Scientist: The surface this antibody Fv covers is a stretch of strands and neighbouring helices on a BLUF domain-containing protein from Azovibrio restrictus.

The target sequence is: MTTELIHLIYCSTATHEMSEAELLALLAVARAQNPLLRLTGMLLYGGGVFLQVLEGPAASVDMLYKKLERDPRHHSLFLLEREPIRERSFPDWSMGFHYVDTNSPAGADFAGAFSLRQPGQGLDKPDIRPGIALEILRQFARSQR

The starting antibody, numbered sequentially along each chain, is: VH: QVQLQESGPGLVAPSQSLSITCTVSGFSLSYHNVNWVRQPPGKGLEWLGMIQSLGSTNYNSALKSRLSISKDNSKSQVFLKMNSLHTDDTARYYCARARLSPAAYWGQGTTVTVSS VL: DIVLTQSPASLSASVGETVTITCRASGNVGLLNAWYQQKQGKSPQLLVYYTSNLADGVPSRFSGSGSGTQYSLKINSLQPDDFGSYYCQHIGNESTFGGGTKLEIK

A model of the two together, with the target as the first chain:
């Protein structure tokens, strides 16, 4: 049995606009649970849309994704990528978080206005490793320009 | 080298069923989504559906009642079935692999003619 | 579901000109827009993904832009190899293509 390291990237639609308190509660659960499964990742949220990268052993990633498919806080899950990786992009993050500001001109769009408003925040944090997952997240953010 | 190849029946009578096989190489179906797209002669592209790497399927809602997509990961094959064919289903049928969701690798396509 | 209206349906242009093709969505598409080129008798080829990112090997004279319900593909300094058909796509659980734009030599 192999515990192949993979990443999984998906987007989804929230069932309602998430409040700050709801997002913090979601993140607290993920940050407590993910280390037990050797999961790391990054969650983007804005304008009712989630985009998430999960990294870890294939069995753990796939099990969490199956649970996410049944989670009533979102729907219309769309799997963007699931591939083997040699190293994690978010090794120090049990679940990183980036809020996409949908009220700015660059982030006014509904489906993934991925704004990097400040250097060193979100996707610019210095402990994030280069890789295709980070490039995907940044490409979404750059498409607002 | 990523390759996809469609294999279909060529000519099919109306009211019959269409079965097309997409054989892939250079990648694993357990890691990648595969899309089905068709193009009637002289017309544009029409998305039919996809099968995700973990097995979930999504279909064009206008065609959903007639479509079924399945796969066999061990044989590196994806299958498209369409029932109750009409002459309007005459088209070139493609399978395509998405790397980042948009289809980056396409098969050559296989032409299916629906005619009596 | 999302309907994509692509315009113009047909466009004539000369080598060296700059052209723009537009794609309008019936609902908000966000960043999940792509563009394809198809030459006669060939399979489609990805040009642009996530609205503005060029696919590998695509020349920088191609560019995509847009947000919300309106998206554009711009081709600067047309080359002979650029004539053919172009399609926009909304990508999601149910994807859709625009009706296409045929770019012909004038």
């Amino acid at each position: 049995m192999t515990t192949e390291l993979i990443h999984l990237i998906y987007c989804s639609t929230a069932t309602h606009e998430m409040s700050e308190a709801e997002l913090l509660a979601l993140l607290a659960v993920a940050r407590a649970q993910n280390p037990l499964l050797r999961l790391t990742g990054m969650l983007l949220y804005g304008g009712g849309v989630f985009l998430q990268v999960l990294e870890g052993p294939a069995a753990s990633v796939d099990m969490l994704y199956k649970k996410l498919e049944r989670d009533p806080r979102h729907h219309s899950l769309f799997l963007l990528e699931r591939e083997p990786i040699r190293e994690r992009s978010f090794p120090d993050w049990s679940m990183g978080f980036h809020y996409v500001d949908t009220n700015s001109p660059a982030g006014a769009d509904f489906a993934g206005a991925f704004s990097l408003r400040q250097p060193g925040q979100g996707l610019d944090k210095p402990d994030i490793r280069p890789g295709i997952a980070l490039e995907i997240l940044r490409q979404f953010a750059r498409s607002q320009r | 080298q990523v390759q996809l190849q469609e294999s279909g029946p060529g000519l099919v009578a109306p009211s019959q069923s269409l079965s097309i096989t997409c054989t892939v190489s250079g990648f694993s179906l357990s890691y990648h989504n595969v899309n089905w797209v068709r193009q009637p002669p002289g017309k544009g592209l029409e998305w039919l559906g996809m099968i995700q790497s973990l097995g979930s399927t999504n279909y064009n809602s206008a065609l959903k009642s007639r479509l079924s997509i399945s796969k066999d990961n061990s044989k590196s094959q994806v299958f498209l079935k369409m029932n109750s064919l009409h002459t309007d289903d005459t088209a070139r049928y493609y399978c395509a692999r998405a790397r980042l969701s948009p289809a980056a690798y396409w098969g050559q396509g296989t032409t299916v003619t629906v005619s009596s | 579901d999302i309907v994509l209206t692509q315009s113009p349906a047909s466009l004539s242009a000369s080598v060296g000109e700059t052209v723009t093709i537009t794609c309008r969505a019936s609902g908000n598409v966000g960043l999940l827009n792509a563009w394809y080129q198809q030459k006669q008798g060939k399979s489609p080829q990805l040009l642009v993904y996530y609205t503005s990112n060029l696919a590998d090997g695509v020349p920088s004279r191609f560019s995509g832009s847009g947000s919300g319900t309106q998206y554009s593909l711009k081709i600067n300094s047309l080359q002979p190899d650029d004539f053919g058909s172009y399609y926009c796509q909304h990508i999601g659980n149910e994807s859709t293509f625009g009706g296409g734009t045929k770019l012909e030599i004038k």

How do they meet?

Colleague: Every structure and binding effect here is a computed prediction, with no laboratory measurement behind it. The heavy chain lies along the target strand running from Phe78 to Pro84, which begins hydrophobic and turns charged. The light chain also reaches target Phe78, plus the helical patch bearing Ile136 and Phe140.

Scientist: Would heavy-chain S30I + heavy-chain N33G + light-chain G27D make a stronger or a weaker candidate?

Colleague: Weaker, by prediction. Originally, heavy-chain Ser30 hydrogen-bonds through its backbone to target Arg82, heavy-chain Asn33 bonds to the backbone of target Leu79, and light-chain Gly27 has no lasting contact. The candidate cannot be placed reliably. Losing the asparagine's bond may matter, but the mutations come together, so blame is uncertain. The starting design remains the current lead.

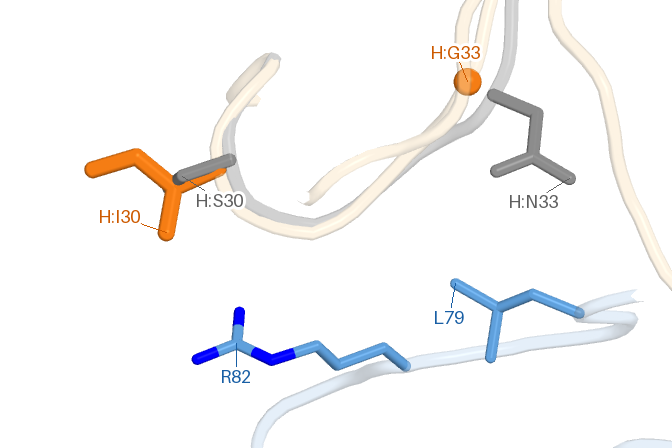
Heavy-chain S30I + N33G is overlaid on the earlier pose, with old side chains gray, new ones orange, and target Leu79 and Arg82 blue. Throughout, dashed lines are the polar contacts of just the one model drawn; a bond that most other predictions lack is treated as absent in the text.

Scientist: How does light-chain L32N compare with the current lead in affinity?

Colleague: It is predicted to fall short. Light-chain Leu32 only grazes target Cys11, and the asparagine version has no dependable pose, so the contacts leave the loss unexplained.

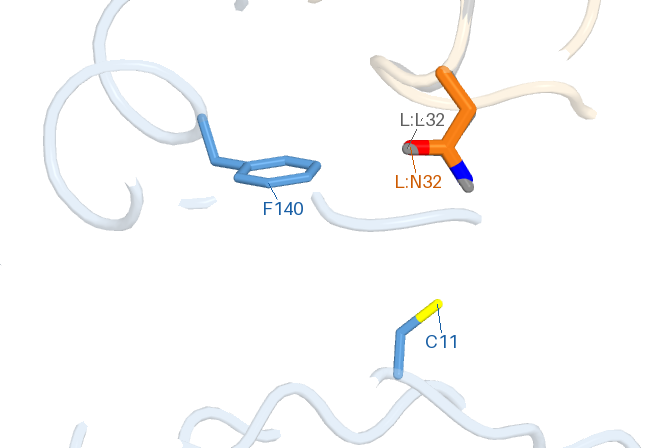
Light-chain L32N is overlaid on the earlier pose, beside target Cys11 and Phe140.

Scientist: What does heavy-chain Y31W + heavy-chain H32K + light-chain I91L do to binding?

Colleague: It greatly enhances predicted binding, and this candidate becomes the current lead. Heavy-chain Tyr31 hydrogen-bonds to target Glu4 and rests against Arg82 and Pro84. Tryptophan gives up that bond but extends the packing to target Ile6 and Glu83. Heavy-chain Lys32 replaces histidine's hydrogen bond to target Glu83 with a salt bridge, pairing opposite charges. Light-chain Leu91 sits against target Phe78, as isoleucine does. Any of these mutations could contribute.

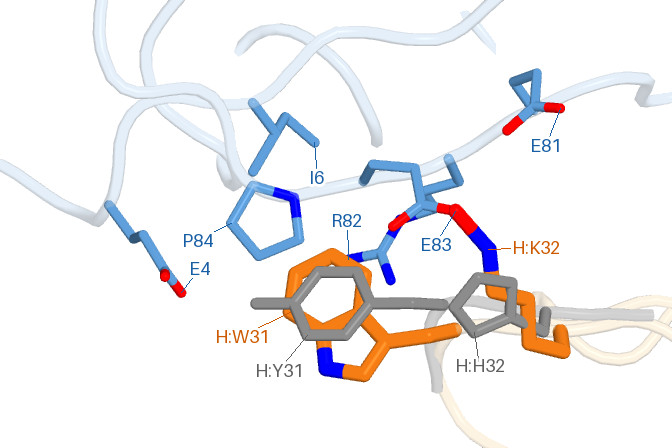
Heavy-chain Y31W + H32K appears with target Glu4, Ile6 and Glu81 through Pro84.

Scientist: Would light-chain L31F be expected to raise or lower binding from there?

Colleague: Raise it, most likely, so it joins the current lead. Light-chain Leu31 lies against target Gln139 and Phe140, with a backbone hydrogen bond to Ser143. Phenylalanine packs against all of them, though without that bond. Its broad ring may suit a helical surface that has an aromatic residue of its own. Elsewhere, heavy-chain Leu100 gains target Ile132, and heavy-chain Ser101 replaces light-chain Leu91 against target Phe78.

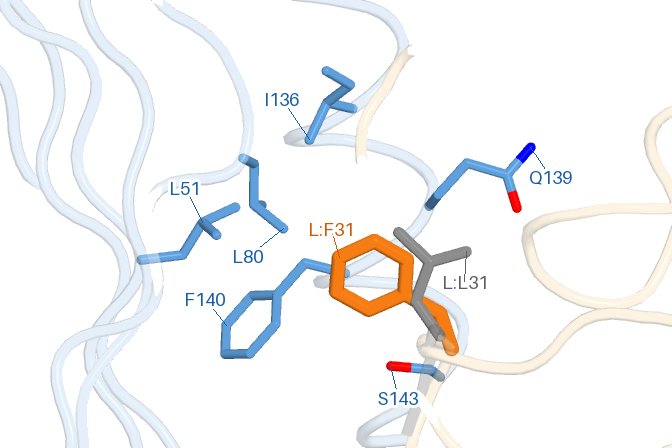
Light-chain L31F is shown with target residues including Ile136, Gln139, Phe140 and Ser143.

Scientist: Does heavy-chain W31Q raise, lower or preserve binding?

Colleague: It lowers predicted binding sharply. In the current lead, heavy-chain Trp31 spreads across target Glu4, Ile6 and Arg82 through Pro84, whereas glutamine merely brushes that last stretch. A new salt bridge from heavy-chain Arg99 to target Glu81 does not compensate. This patch seems to need the broad face of a ring.

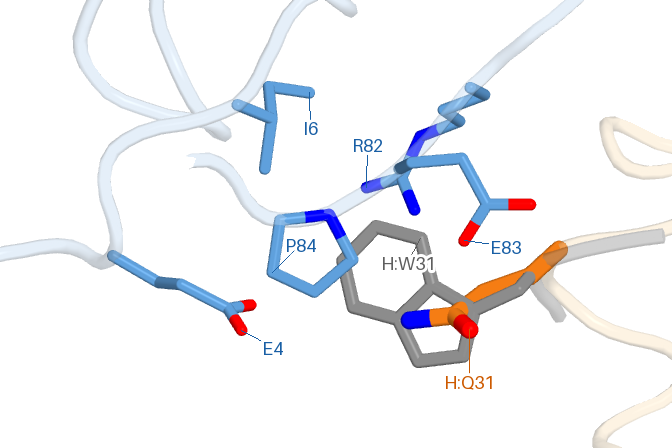
Heavy-chain W31Q appears with target Glu4, Ile6, Arg82, Glu83 and Pro84.

Scientist: Would heavy-chain L54K be a stronger or a weaker candidate?

Colleague: Far weaker, the prediction says. Heavy-chain Leu54 nestles against target Asp62, Tyr65 and Arg82, while the lysine version has no trustworthy placement. Despite the nearby aspartate, a positive charge may be unwelcome beside that arginine, and lysine lacks leucine's compact hydrophobic shape.

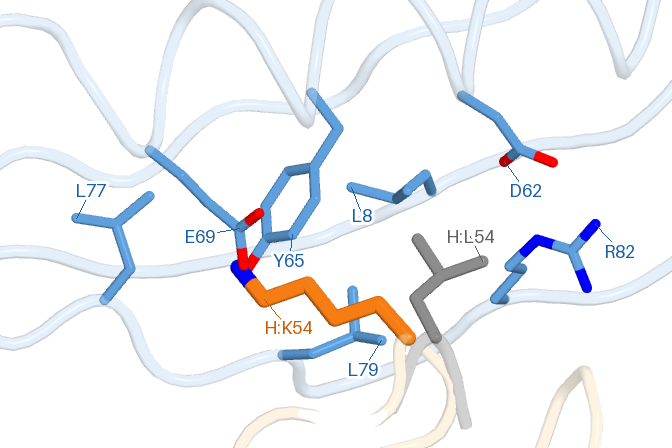
Heavy-chain L54K is overlaid on the earlier pose, with target residues including Asp62, Tyr65 and Arg82.

Scientist: How does heavy-chain Q52R + heavy-chain L100F + light-chain Y50W compare with the current lead?

Colleague: Its predicted affinity falls far short. Heavy-chain Gln52 hydrogen-bonds to the backbone of target Leu79, heavy-chain Leu100 leans on target Ile132, and light-chain Tyr50 skims target Leu80 and Gln139. Each replacement is bulkier, so crowding is plausible, but the new arrangement is uncertain and no single mutation can be blamed.

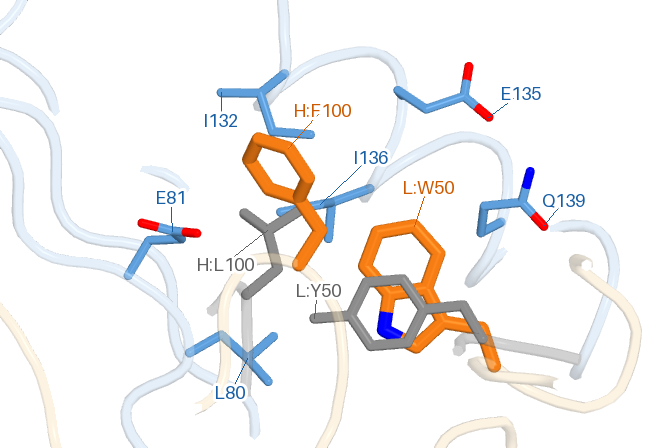
Heavy-chain L100F + light-chain Y50W appears with target residues including Leu80, Ile132, Ile136 and Gln139.

Scientist: Explain what heavy-chain S30T does to binding.

Colleague: It leaves predicted binding about unchanged, so serine stays. Both residues make the backbone hydrogen bond to target Arg82, which probably explains why an extra methyl group matters little.

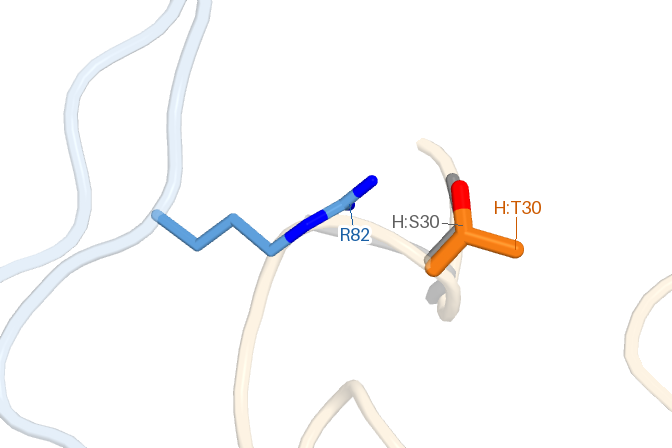
Heavy-chain S30T is shown beside target Arg82.

Scientist: Relative to the current lead, would heavy-chain N33S raise or lower binding?

Colleague: It is expected to lower it. Heavy-chain Asn33 hydrogen-bonds to the backbone of target Leu79, while serine, probably too short to reach, holds no stable contact. Heavy-chain Gln52 also loses its bond to that backbone, and heavy-chain Leu100 and Ser101 lose packing. The asparagine may therefore help position its neighbours.

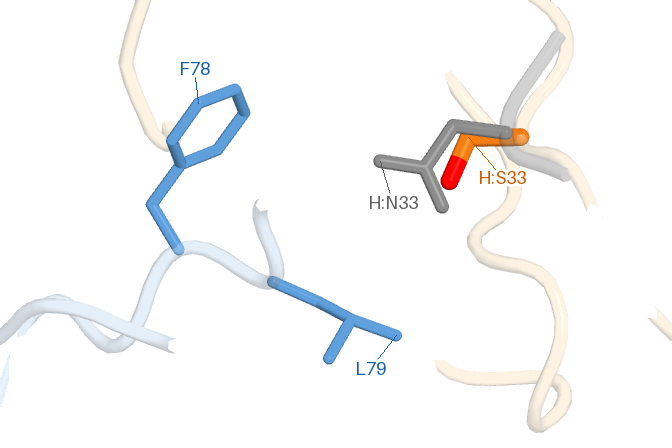
Heavy-chain N33S appears with target Phe78 and Leu79.

Scientist: Tell me whether heavy-chain W31Y raises, lowers or preserves binding.

Colleague: It roughly preserves computed binding, and tryptophan stays. Tyrosine gives up target Ile6 but hydrogen-bonds to Glu4 and still covers Arg82 through Pro84. Either ring seems to serve where glutamine does not. This also hints that the earlier large gain owes more to heavy-chain H32K, light-chain I91L or both.

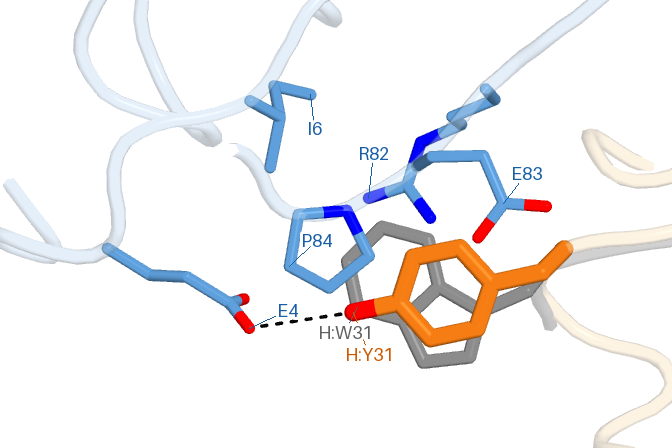
Heavy-chain W31Y is shown with target Glu4, Ile6, Arg82, Glu83 and Pro84.

Scientist: Would heavy-chain L54I bind more strongly or more weakly?

Colleague: More weakly, as modelled. Isoleucine keeps leucine's contacts with target Tyr65 and Arg82 but misses Asp62. Heavy-chain Lys32 loses a salt bridge to target Glu81, and heavy-chain Gln52 shifts its hydrogen bond from the target's Leu79 backbone to Tyr65. Since isoleucine is also hydrophobic but branches closer to the backbone, shape appears to matter here too.

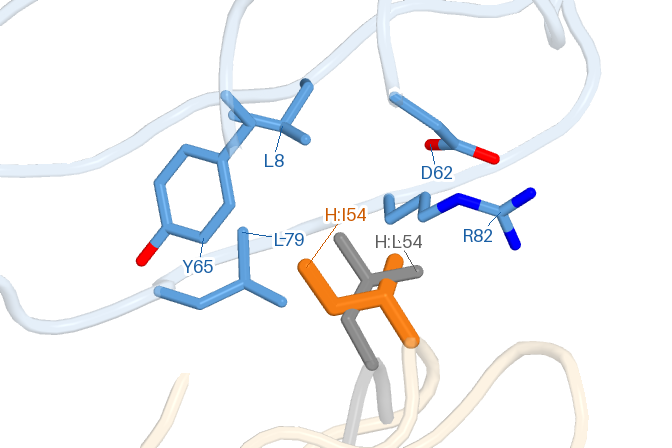
Heavy-chain L54I appears with target Leu8, Asp62, Tyr65, Leu79 and Arg82.

Scientist: How does heavy-chain L100P compare in affinity?

Colleague: It is predicted to match the current lead closely, so leucine stays. Leucine contacts target Ile132, whereas proline settles against target Leu80. Trading one hydrophobic contact for another may be a roughly even exchange.

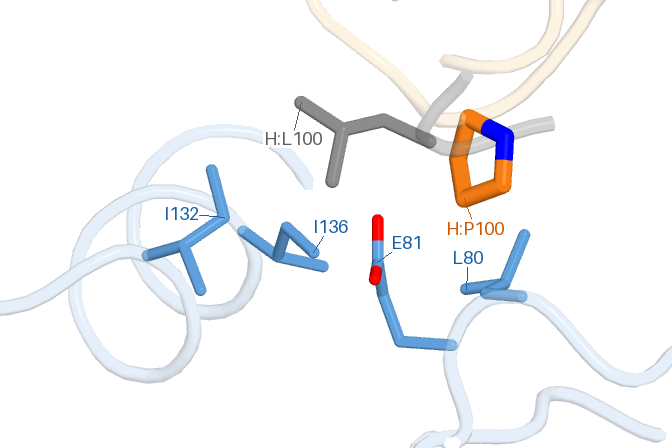
Heavy-chain L100P is shown with target Leu80, Glu81, Ile132 and Ile136.

Scientist: What does heavy-chain S101G do to binding?

Colleague: It enhances predicted binding and is carried into the current lead. Serine presses against target Phe78, while glycine only brushes Phe78 and Leu80. Next door, heavy-chain Leu100 gains contact with target Glu81. Less contact at the mutated position does not itself explain a gain, though glycine's small size and flexibility may let the loop settle better.

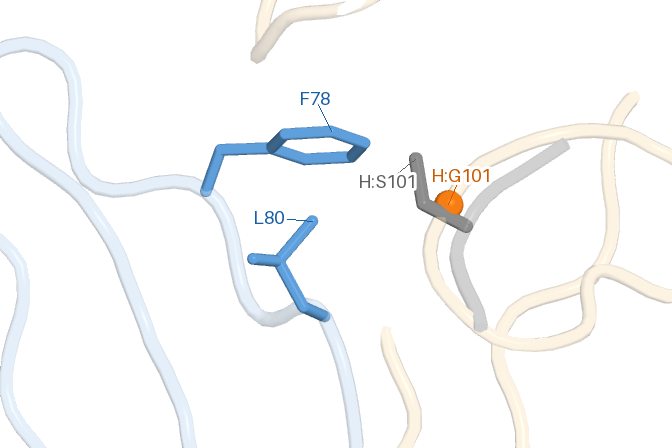
Heavy-chain S101G appears with target Phe78 and Leu80.

Scientist: Would light-chain G92N be expected to raise or lower binding?

Colleague: Lower it, according to the prediction, so glycine stays. Light-chain Gly92 has only a glancing contact with target Phe78, and asparagine adds just a similarly faint one with Ser76. Heavy-chain Gln52 again trades its bond to the target's Leu79 backbone for one to Tyr65. That shift may contribute, though the local contacts offer no clear cause.

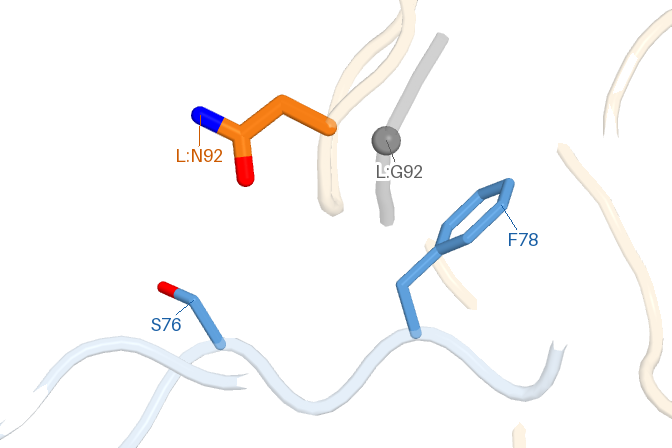
Light-chain G92N is shown with target Ser76 and Phe78.

Scientist: Which candidate is best overall?

Colleague: The one combining heavy-chain Y31W + H32K + S101G with light-chain L31F + I91L. It is predicted to bind far better than the starting design, and its interface is modelled with confidence.

Its sequence is: VH: QVQLQESGPGLVAPSQSLSITCTVSGFSLSWKNVNWVRQPPGKGLEWLGMIQSLGSTNYNSALKSRLSISKDNSKSQVFLKMNSLHTDDTARYYCARARLGPAAYWGQGTTVTVSS VL: DIVLTQSPASLSASVGETVTITCRASGNVGFLNAWYQQKQGKSPQLLVYYTSNLADGVPSRFSGSGSGTQYSLKINSLQPDDFGSYYCQHLGNESTFGGGTKLEIK

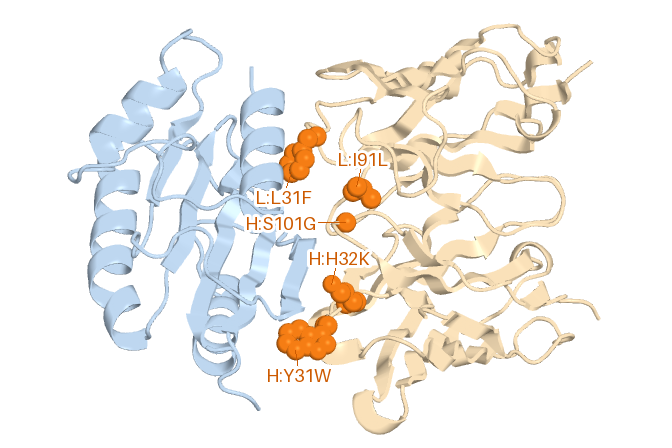
The whole final complex shows the target in pale blue and the antibody in pale orange, with side chains that differ from the start as orange spheres.

Scientist: What does this target want from a binder?

Colleague: The predictions favor an aromatic ring, tryptophan or tyrosine, at heavy-chain position 31, over target Arg82 through Pro84. They favor heavy-chain Leu54 against target Tyr65, and the amides of heavy-chain Asn33 and Gln52 bonding to the target's Leu79 backbone. Light-chain Phe31 suits the helix around target Phe140, and glycine is preferred near target Phe78 at heavy-chain position 101 and light-chain position 92. The best candidate also pairs heavy-chain Lys32 with target Glu81 and Glu83 and sets light-chain Leu91 against target Phe78, although their separate contributions are unknown.

Heavy-chain positions 30 and 100 tolerate threonine and proline, respectively. The predictions argue against losing the ring at heavy-chain position 31, shortening heavy-chain Asn33, putting lysine or isoleucine in place of heavy-chain Leu54, introducing asparagine at light-chain position 32 or 92, or enlarging heavy-chain Gln52, heavy-chain Leu100 and light-chain Tyr50 together.